Mutational analysis of a minibinder against a bacterial DUF2188 domain-containing protein

The surface covered by the binder comprised one face of a helix, a neighbouring strand and the loop leading into that strand. This part of the target, a bacterial DUF2188 domain-containing protein, offered a hydrophobic patch bordered by polar side chains and accessible backbone. The binder was a helical protein of 78 residues.

Target sequence: MANYHVTQKKGQDGWNVQKEGGKKASAVASTQKQAEQLAKQFSSNNGGGEVRIHRPNGGPIRDSDTVKPGNDPKSIKDTKY

Starting binder sequence: SELEDIADTLIQLLEEKDDKAAKEFVKAAKKLAKAGGKERKKALKEAKKASGKVKKKFNDELIQLLMTNFLNYAEDEE

The two are predicted to dock like this:
Amino acid sequence: MANYHVTQKKGQDGWNVQKEGGKKASAVASTQKQAEQLAKQFSSNNGGGEVRIHRPNGGPIRDSDTVKPGNDPKSIKDTKY
Amino acid sequence: SELEDIADTLIQLLEEKDDKAAKEFVKAAKKLAKAGGKERKKALKEAKKASGKVKKKFNDELIQLLMTNFLNYAEDEE
Repeated sequence: MANYHVTQKKGQDGWNVQKEGGKKASAVASTQKQAEQLAKQFSSNNGGGEVRIHRPNGGPIRDSDTVKPGNDPKSIKDTKY
Repeated sequence: SELEDIADTLIQLLEEKDDKAAKEFVKAAKKLAKAGGKERKKALKEAKKASGKVKKKFNDELIQLLMTNFLNYAEDEE
């Protein structure tokens, strides 16, 4: 399970994608929407989890999106030919 | 590491592409995940070279964002 945070620090022009428990940002993007796309992709690739979205400028968690695992063809069974 | 996390995600997105540059990146990124020392530096150089080609051939926003972050973290490691 891989949970990610989408944050913007005070004074930051961009948005961070931060893995829970990690010390460095996993990625940075110019907009919140872009950071959310990255966070969802990272979470999907790492077994799914929650993407927790913070308010801008150092704000607290506002939303949480559940991400399903997306990169295990054997376990999904919805693979098309 | 952050570099390897980005690389793994790019492999997932590019592995299915029938494109030479995408295949070159995937090959180099897989080596990067397993290599240390001089082999890692070589794989990193190969991945950086292929990343430029992929950015030119693929206009997908997610791929562009991931490659930009990959290159930034790759420069920090060198």

Initially, binder helix 1 placed I6 and T9 against target F42, while helix 4 laid L62, L65 and L66 around target L38 and reached the strand through N69 and Y73. All structures and outcomes described here were computed rather than measured, and real binding may differ. Each mutant was compared with its parent, the best design up to that point, and all mutations were in the binder.

(1) N69→G removed a helix 4 side chain that lay against target A27 and hydrogen-bonded to the backbone of V28. Predicted affinity diminished relative to the parent. The glycine only grazed target S26, and the binder shifted, bringing its D5 against target N46. The lost backbone hydrogen bond probably mattered, as may glycine's low helix propensity.

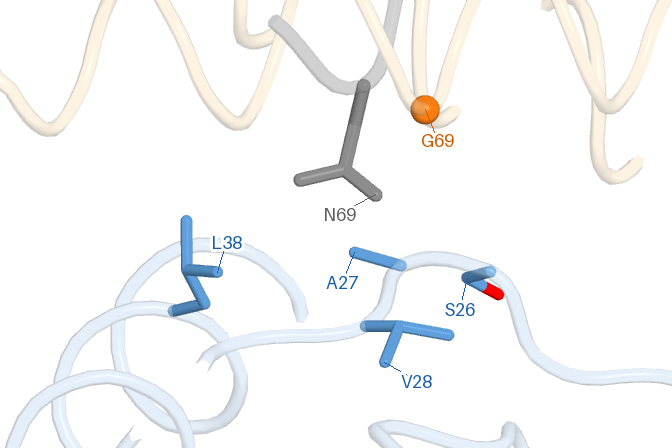
N69→G beside target S26, A27 and V28, with the old side chain in gray, the new residue in orange and target residues in blue. Each close-up shows one of several predicted models, with close polar atoms joined by dashes; only those that persist from model to model count as bonds in the text.

(2) E2→Y replaced a helix 1 glutamate in marginal contact with target K24 and S26. So mutated, the binder was expected to bind less strongly. It could not be placed reliably on the target, so contacts offered no explanation, although losing a negative charge near K24 may have contributed.

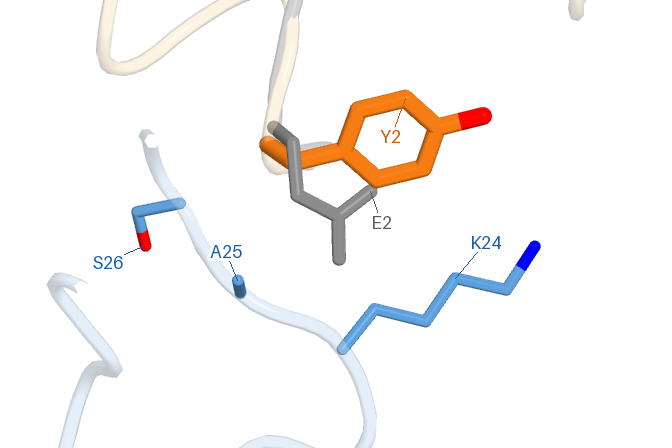
E2→Y beside target K24, A25 and S26.

(3) L66→A shortened a helix 4 leucine that rested on target L38 and F42. Modelled recognition of the target was poorer. Alanine scarcely reached L38, and new contacts from binder E2 to target S26 and binder L13 to target Q41 apparently could not compensate for uncovering the hydrophobic patch.

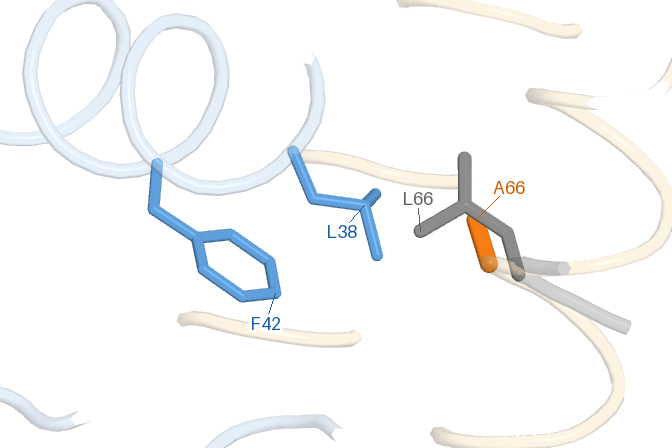
L66→A beside target L38 and F42.

(4) Q12→N shortened a helix 1 amide that only brushed target N45 and N71. The result was improved predicted binding, and this mutant became the parent. N12 lay against N45 and hydrogen-bonded to it, while a shift in pose brought binder L13 onto target Q41. The shorter side chain probably held its amide at a better distance for pairing with N45.

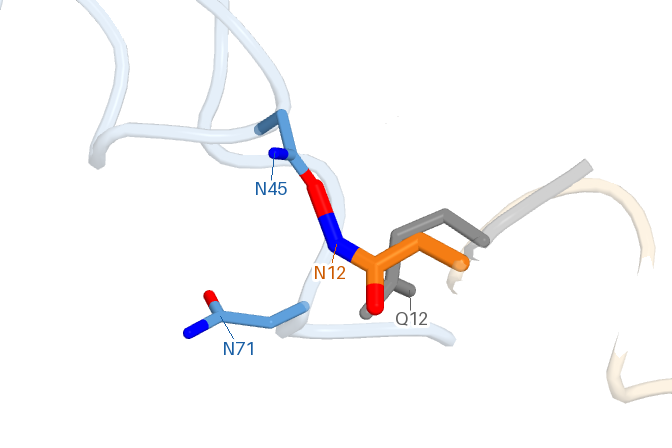
Q12→N beside target N45 and N71.

(5) L65→K introduced a charge where the helix 4 leucine had met target Q34 and L38. Computed binding strength seemed far lower than for the parent. No dependable bound arrangement emerged, but lysine would plausibly pay a desolvation penalty beside L38 while fitting less closely than leucine.

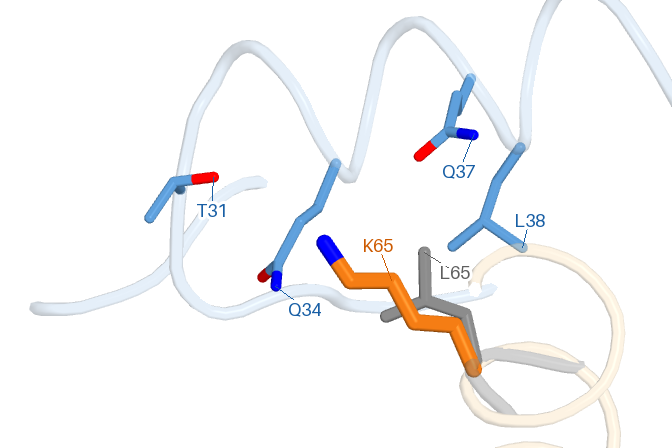
L65→K, overlaid on the parent's pose, beside target Q34, Q37 and L38.

(6) N69→G, now in the N12 background, again removed the side chain that engaged target A27 and the V28 backbone. The predicted verdict was a severely impaired binder. G69 made only glancing contact with target S26. In the shifted pose, binder D5 formed a salt bridge with target K19 and met N46, and binder I6 met target S26. However, binder E2 left target K24 and binder Y73 lost its hydrogen bond to target A25, suggesting that N69 helped align the binder along the strand.

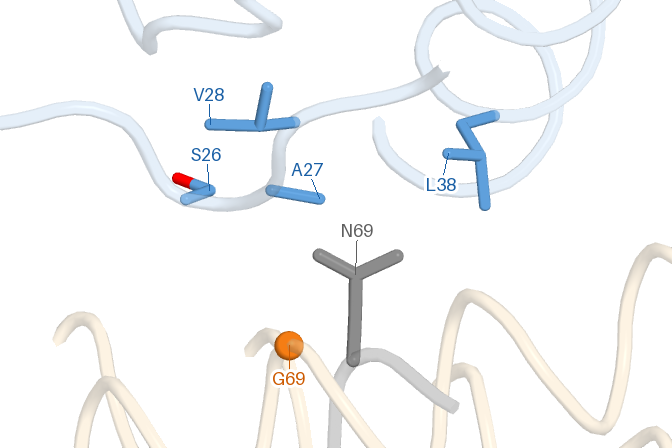
N69→G beside target S26, A27, V28 and L38.

(7) L62→Q and N69→W together replaced a leucine lying on target L38 and Q41 and the asparagine bound to the strand. Predicted affinity fell far below that of the parent, and the binding geometry was uncertain. Glutamine would bring polarity to the hydrophobic patch, and tryptophan might be too bulky beside the strand, but their effects could not be separated.

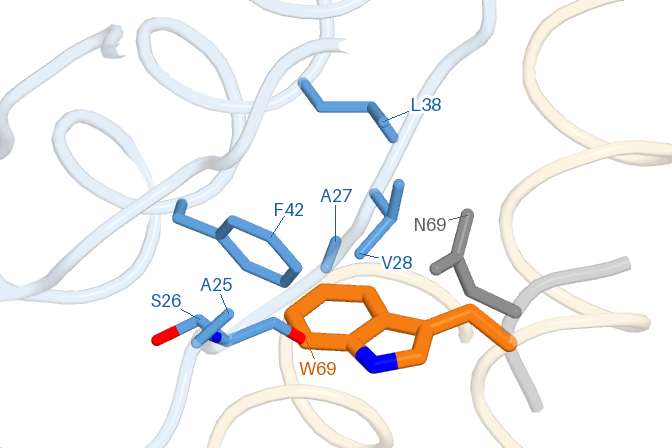
N69→W, overlaid on the parent's pose, beside target A27, V28, L38 and F42.

(8) L13→K exchanged the helix 1 leucine that had settled against target Q41. With this mutation, the binder was predicted to hold the target less strongly. Lysine hardly touched Q41, and the pose moved. Binder D5 gained polar interactions with target Y4, K19 and N46, but binder T9 lost its hydrogen bond to target N45 and binder E2 left target K24. Leucine probably offered Q41 a better packing surface than the flexible, charged lysine.

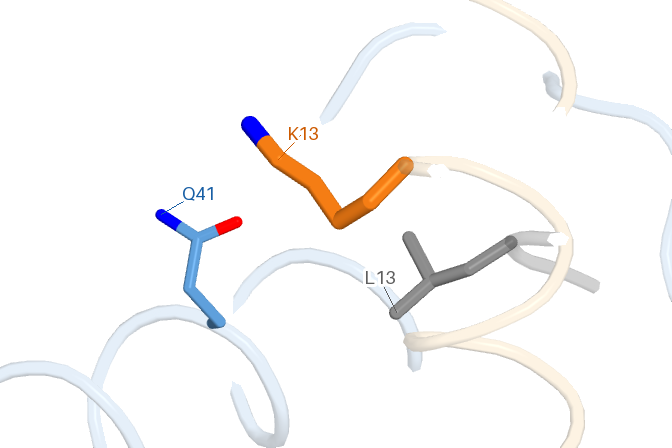
L13→K beside target Q41.

(9) Y73→L removed a helix 4 tyrosine that hydrogen-bonded to the backbone of target A25. Recognition was predicted to be poorer in this mutant. The binder shifted, and leucine merely skimmed target K24 and S26, presumably because it lacked both the reach and the hydroxyl needed to engage the loop.

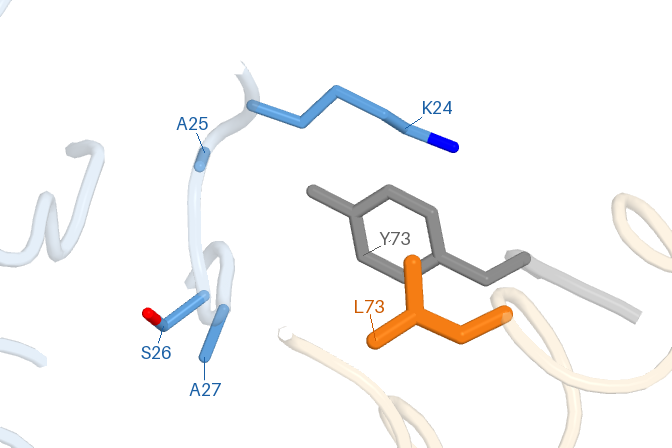
Y73→L beside target K24, A25, S26 and A27.

(10) L65→I substituted an isomer for the leucine against target Q34 and L38. The outcome was much poorer modelled binding. Isoleucine kept both partners, and although binder L13 lost contact with target Q41, the contacts did not explain so large a decline. Branching at the β-carbon may have fitted poorly at this particular position.

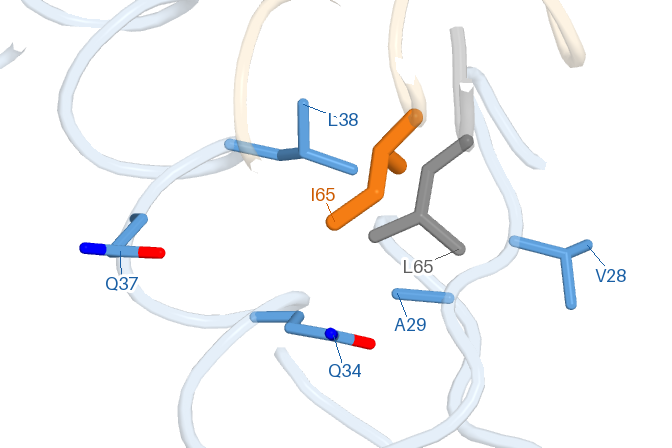
L65→I beside target V28, Q34, Q37 and L38.

(11) K34→G and L62→I altered, respectively, a binder loop residue with no persistent target contact and the leucine on target L38 and Q41. Predicted binding strength appeared higher than for the parent, and both mutations were carried forward. I62 kept those partners and added target Q37, to which binder E61 gained a hydrogen bond, while binder G34 still made no stable contact. Broader coverage of the target helix was a plausible cause, but an effect of the loop could not be excluded.

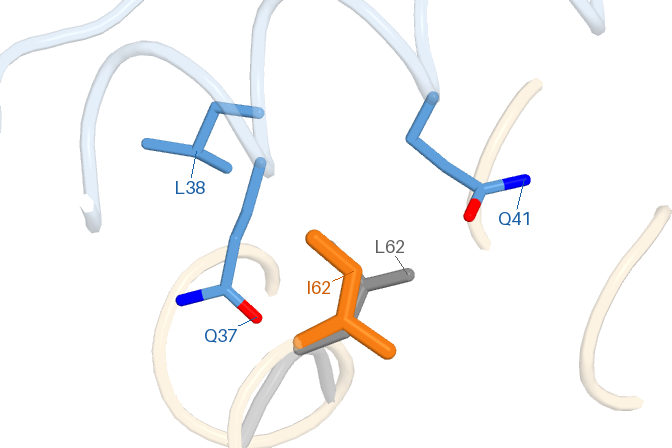
L62→I beside target Q37, L38 and Q41.

(12) L66→M put an unbranched side chain in place of the leucine on target L38 and F42. The computed verdict was a greatly impaired binder. Methionine retained both contacts, but the pose changed. Binder E2 moved from target K24 to S26, binder I6 also met S26, and binder D5 paired with target K19. Meanwhile, binder N12 lost its packing against target N45, and binder E61 its bond to target Q37. Hydrophobicity alone thus seemed insufficient to seat the binder.

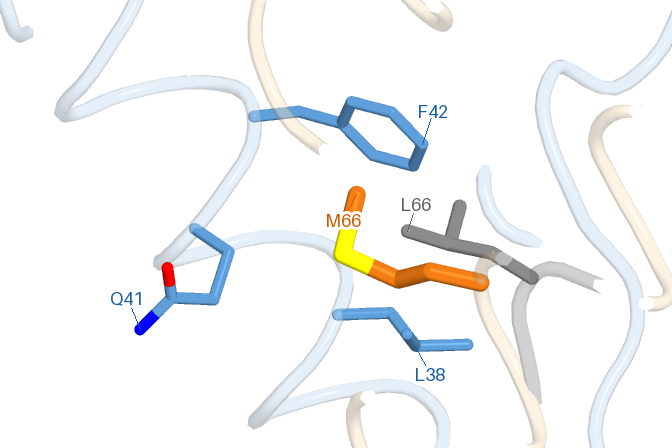
L66→M beside target L38, Q41 and F42.

(13) K23→R and L65→I changed a helix 2 lysine without lasting target contact and the leucine against target Q34 and L38. Expected affinity diminished sharply from the parent. R23 made no stable contact and I65 kept both partners, but binder T9 no longer packed against target N45, and binder E61 lost its bond to target Q37. Given its earlier effect alone, L65→I was the likelier cause.

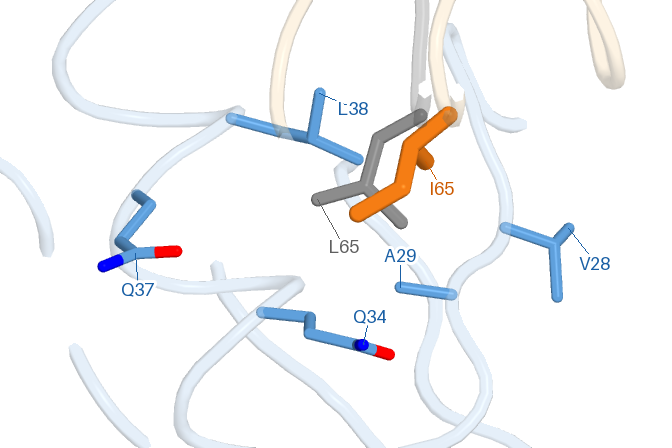
L65→I beside target V28, A29, Q34, Q37 and L38.

(14) D8→S replaced a helix 1 aspartate at the fringe of target N45. Thus altered, the binder was expected to bind about as strongly, and the parent was retained. Serine hydrogen-bonded to N45 in a shifted pose, perhaps adding little because binder N12 already engaged that residue in the parent.

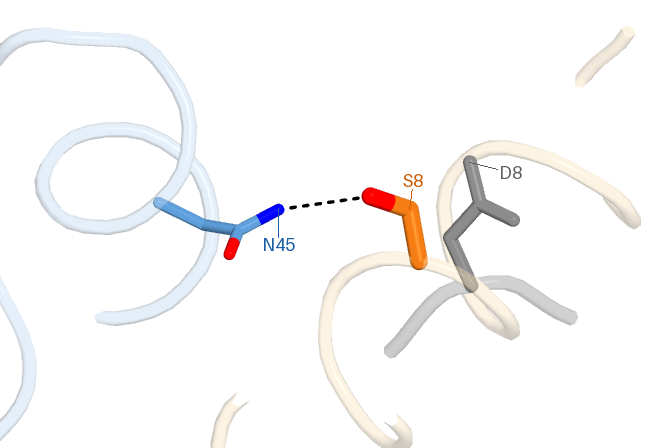
D8→S beside target N45.

(15) E2→V and N69→G removed a glutamate that now rested on target K24 and the asparagine contacting target A27 and V28. Modelled recognition was far poorer, and no reliable complex was obtained. N69→G had twice been unfavourable alone and could have accounted for the decline, leaving the contribution of valine unknown.

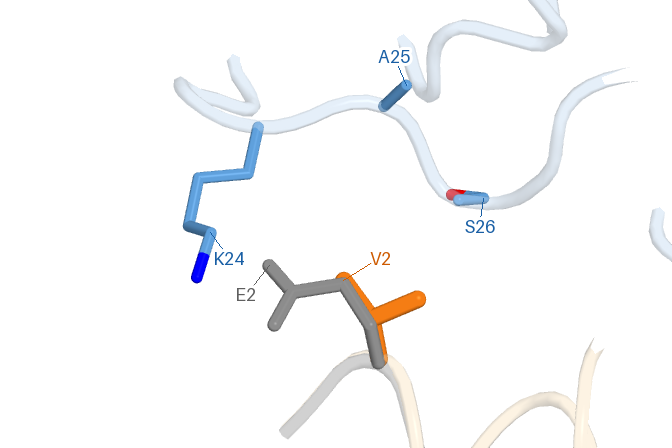
E2→V, overlaid on the parent's pose, beside target K24, A25 and S26.

(16) L66→F introduced an aromatic ring where leucine contacted target L38 and F42. The net result was improved predicted binding, and the mutation was kept. F66 held both partners and also reached target Q41. Binder L65 gained target Q37 and binder Y73 gained target A27, although binder T9 lost packing against target F42 and N45, and binder I62 against target L38. The broad, rigid ring probably covered the patch better than leucine, the small alanine or the flexible methionine.

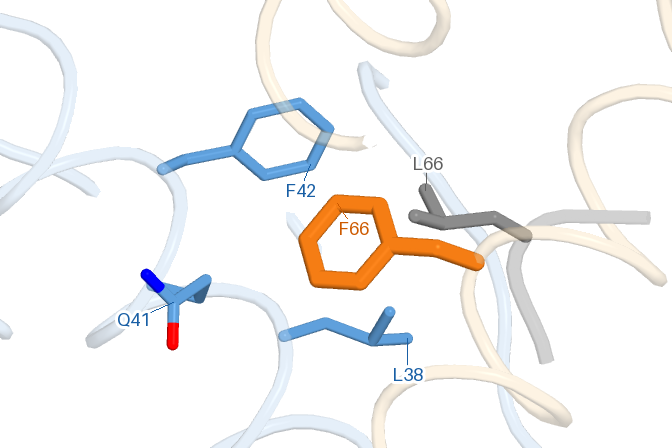
L66→F beside target L38, Q41 and F42.

The best design overall combined Q12→N, K34→G, L62→I and L66→F. It was predicted to bind far better than the starting design, and its interface was modelled with confidence.

Final binder sequence: SELEDIADTLINLLEEKDDKAAKEFVKAAKKLAGAGGKERKKALKEAKKASGKVKKKFNDEIIQLFMTNFLNYAEDEE

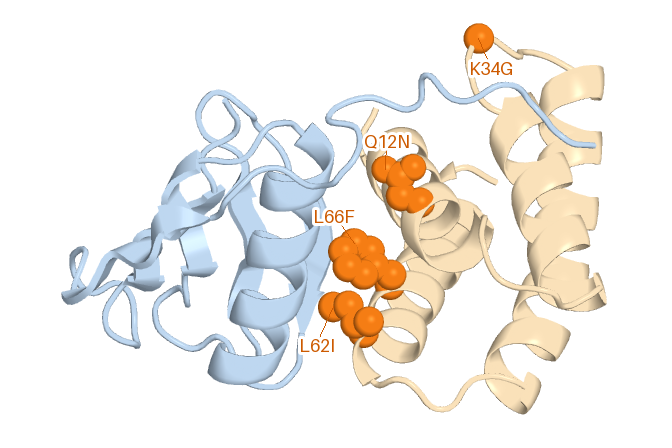
The final complex, with the target in pale blue, the binder in pale orange and side chains differing from the start as orange spheres.

Taken together, the predictions favoured a hydrophobic centre on binder helix 4, covering the target helix from Q34 to F42. Shape mattered: phenylalanine was preferred at position 66 and leucine at 65, while isoleucine at 62 was supported only jointly with the loop mutation. Around this centre, they favoured binder N69 and Y73 for hydrogen bonds to the target backbone, a short amide at 12 for target N45, and leucine at 13 against target Q41. Binder I6, T9 and E61 also contributed contacts but were never varied. The predictions argued against lysine at 13 or 65, isoleucine at 65, alanine or methionine at 66, tyrosine in place of E2, and removal of either side chain that bonded to the target backbone.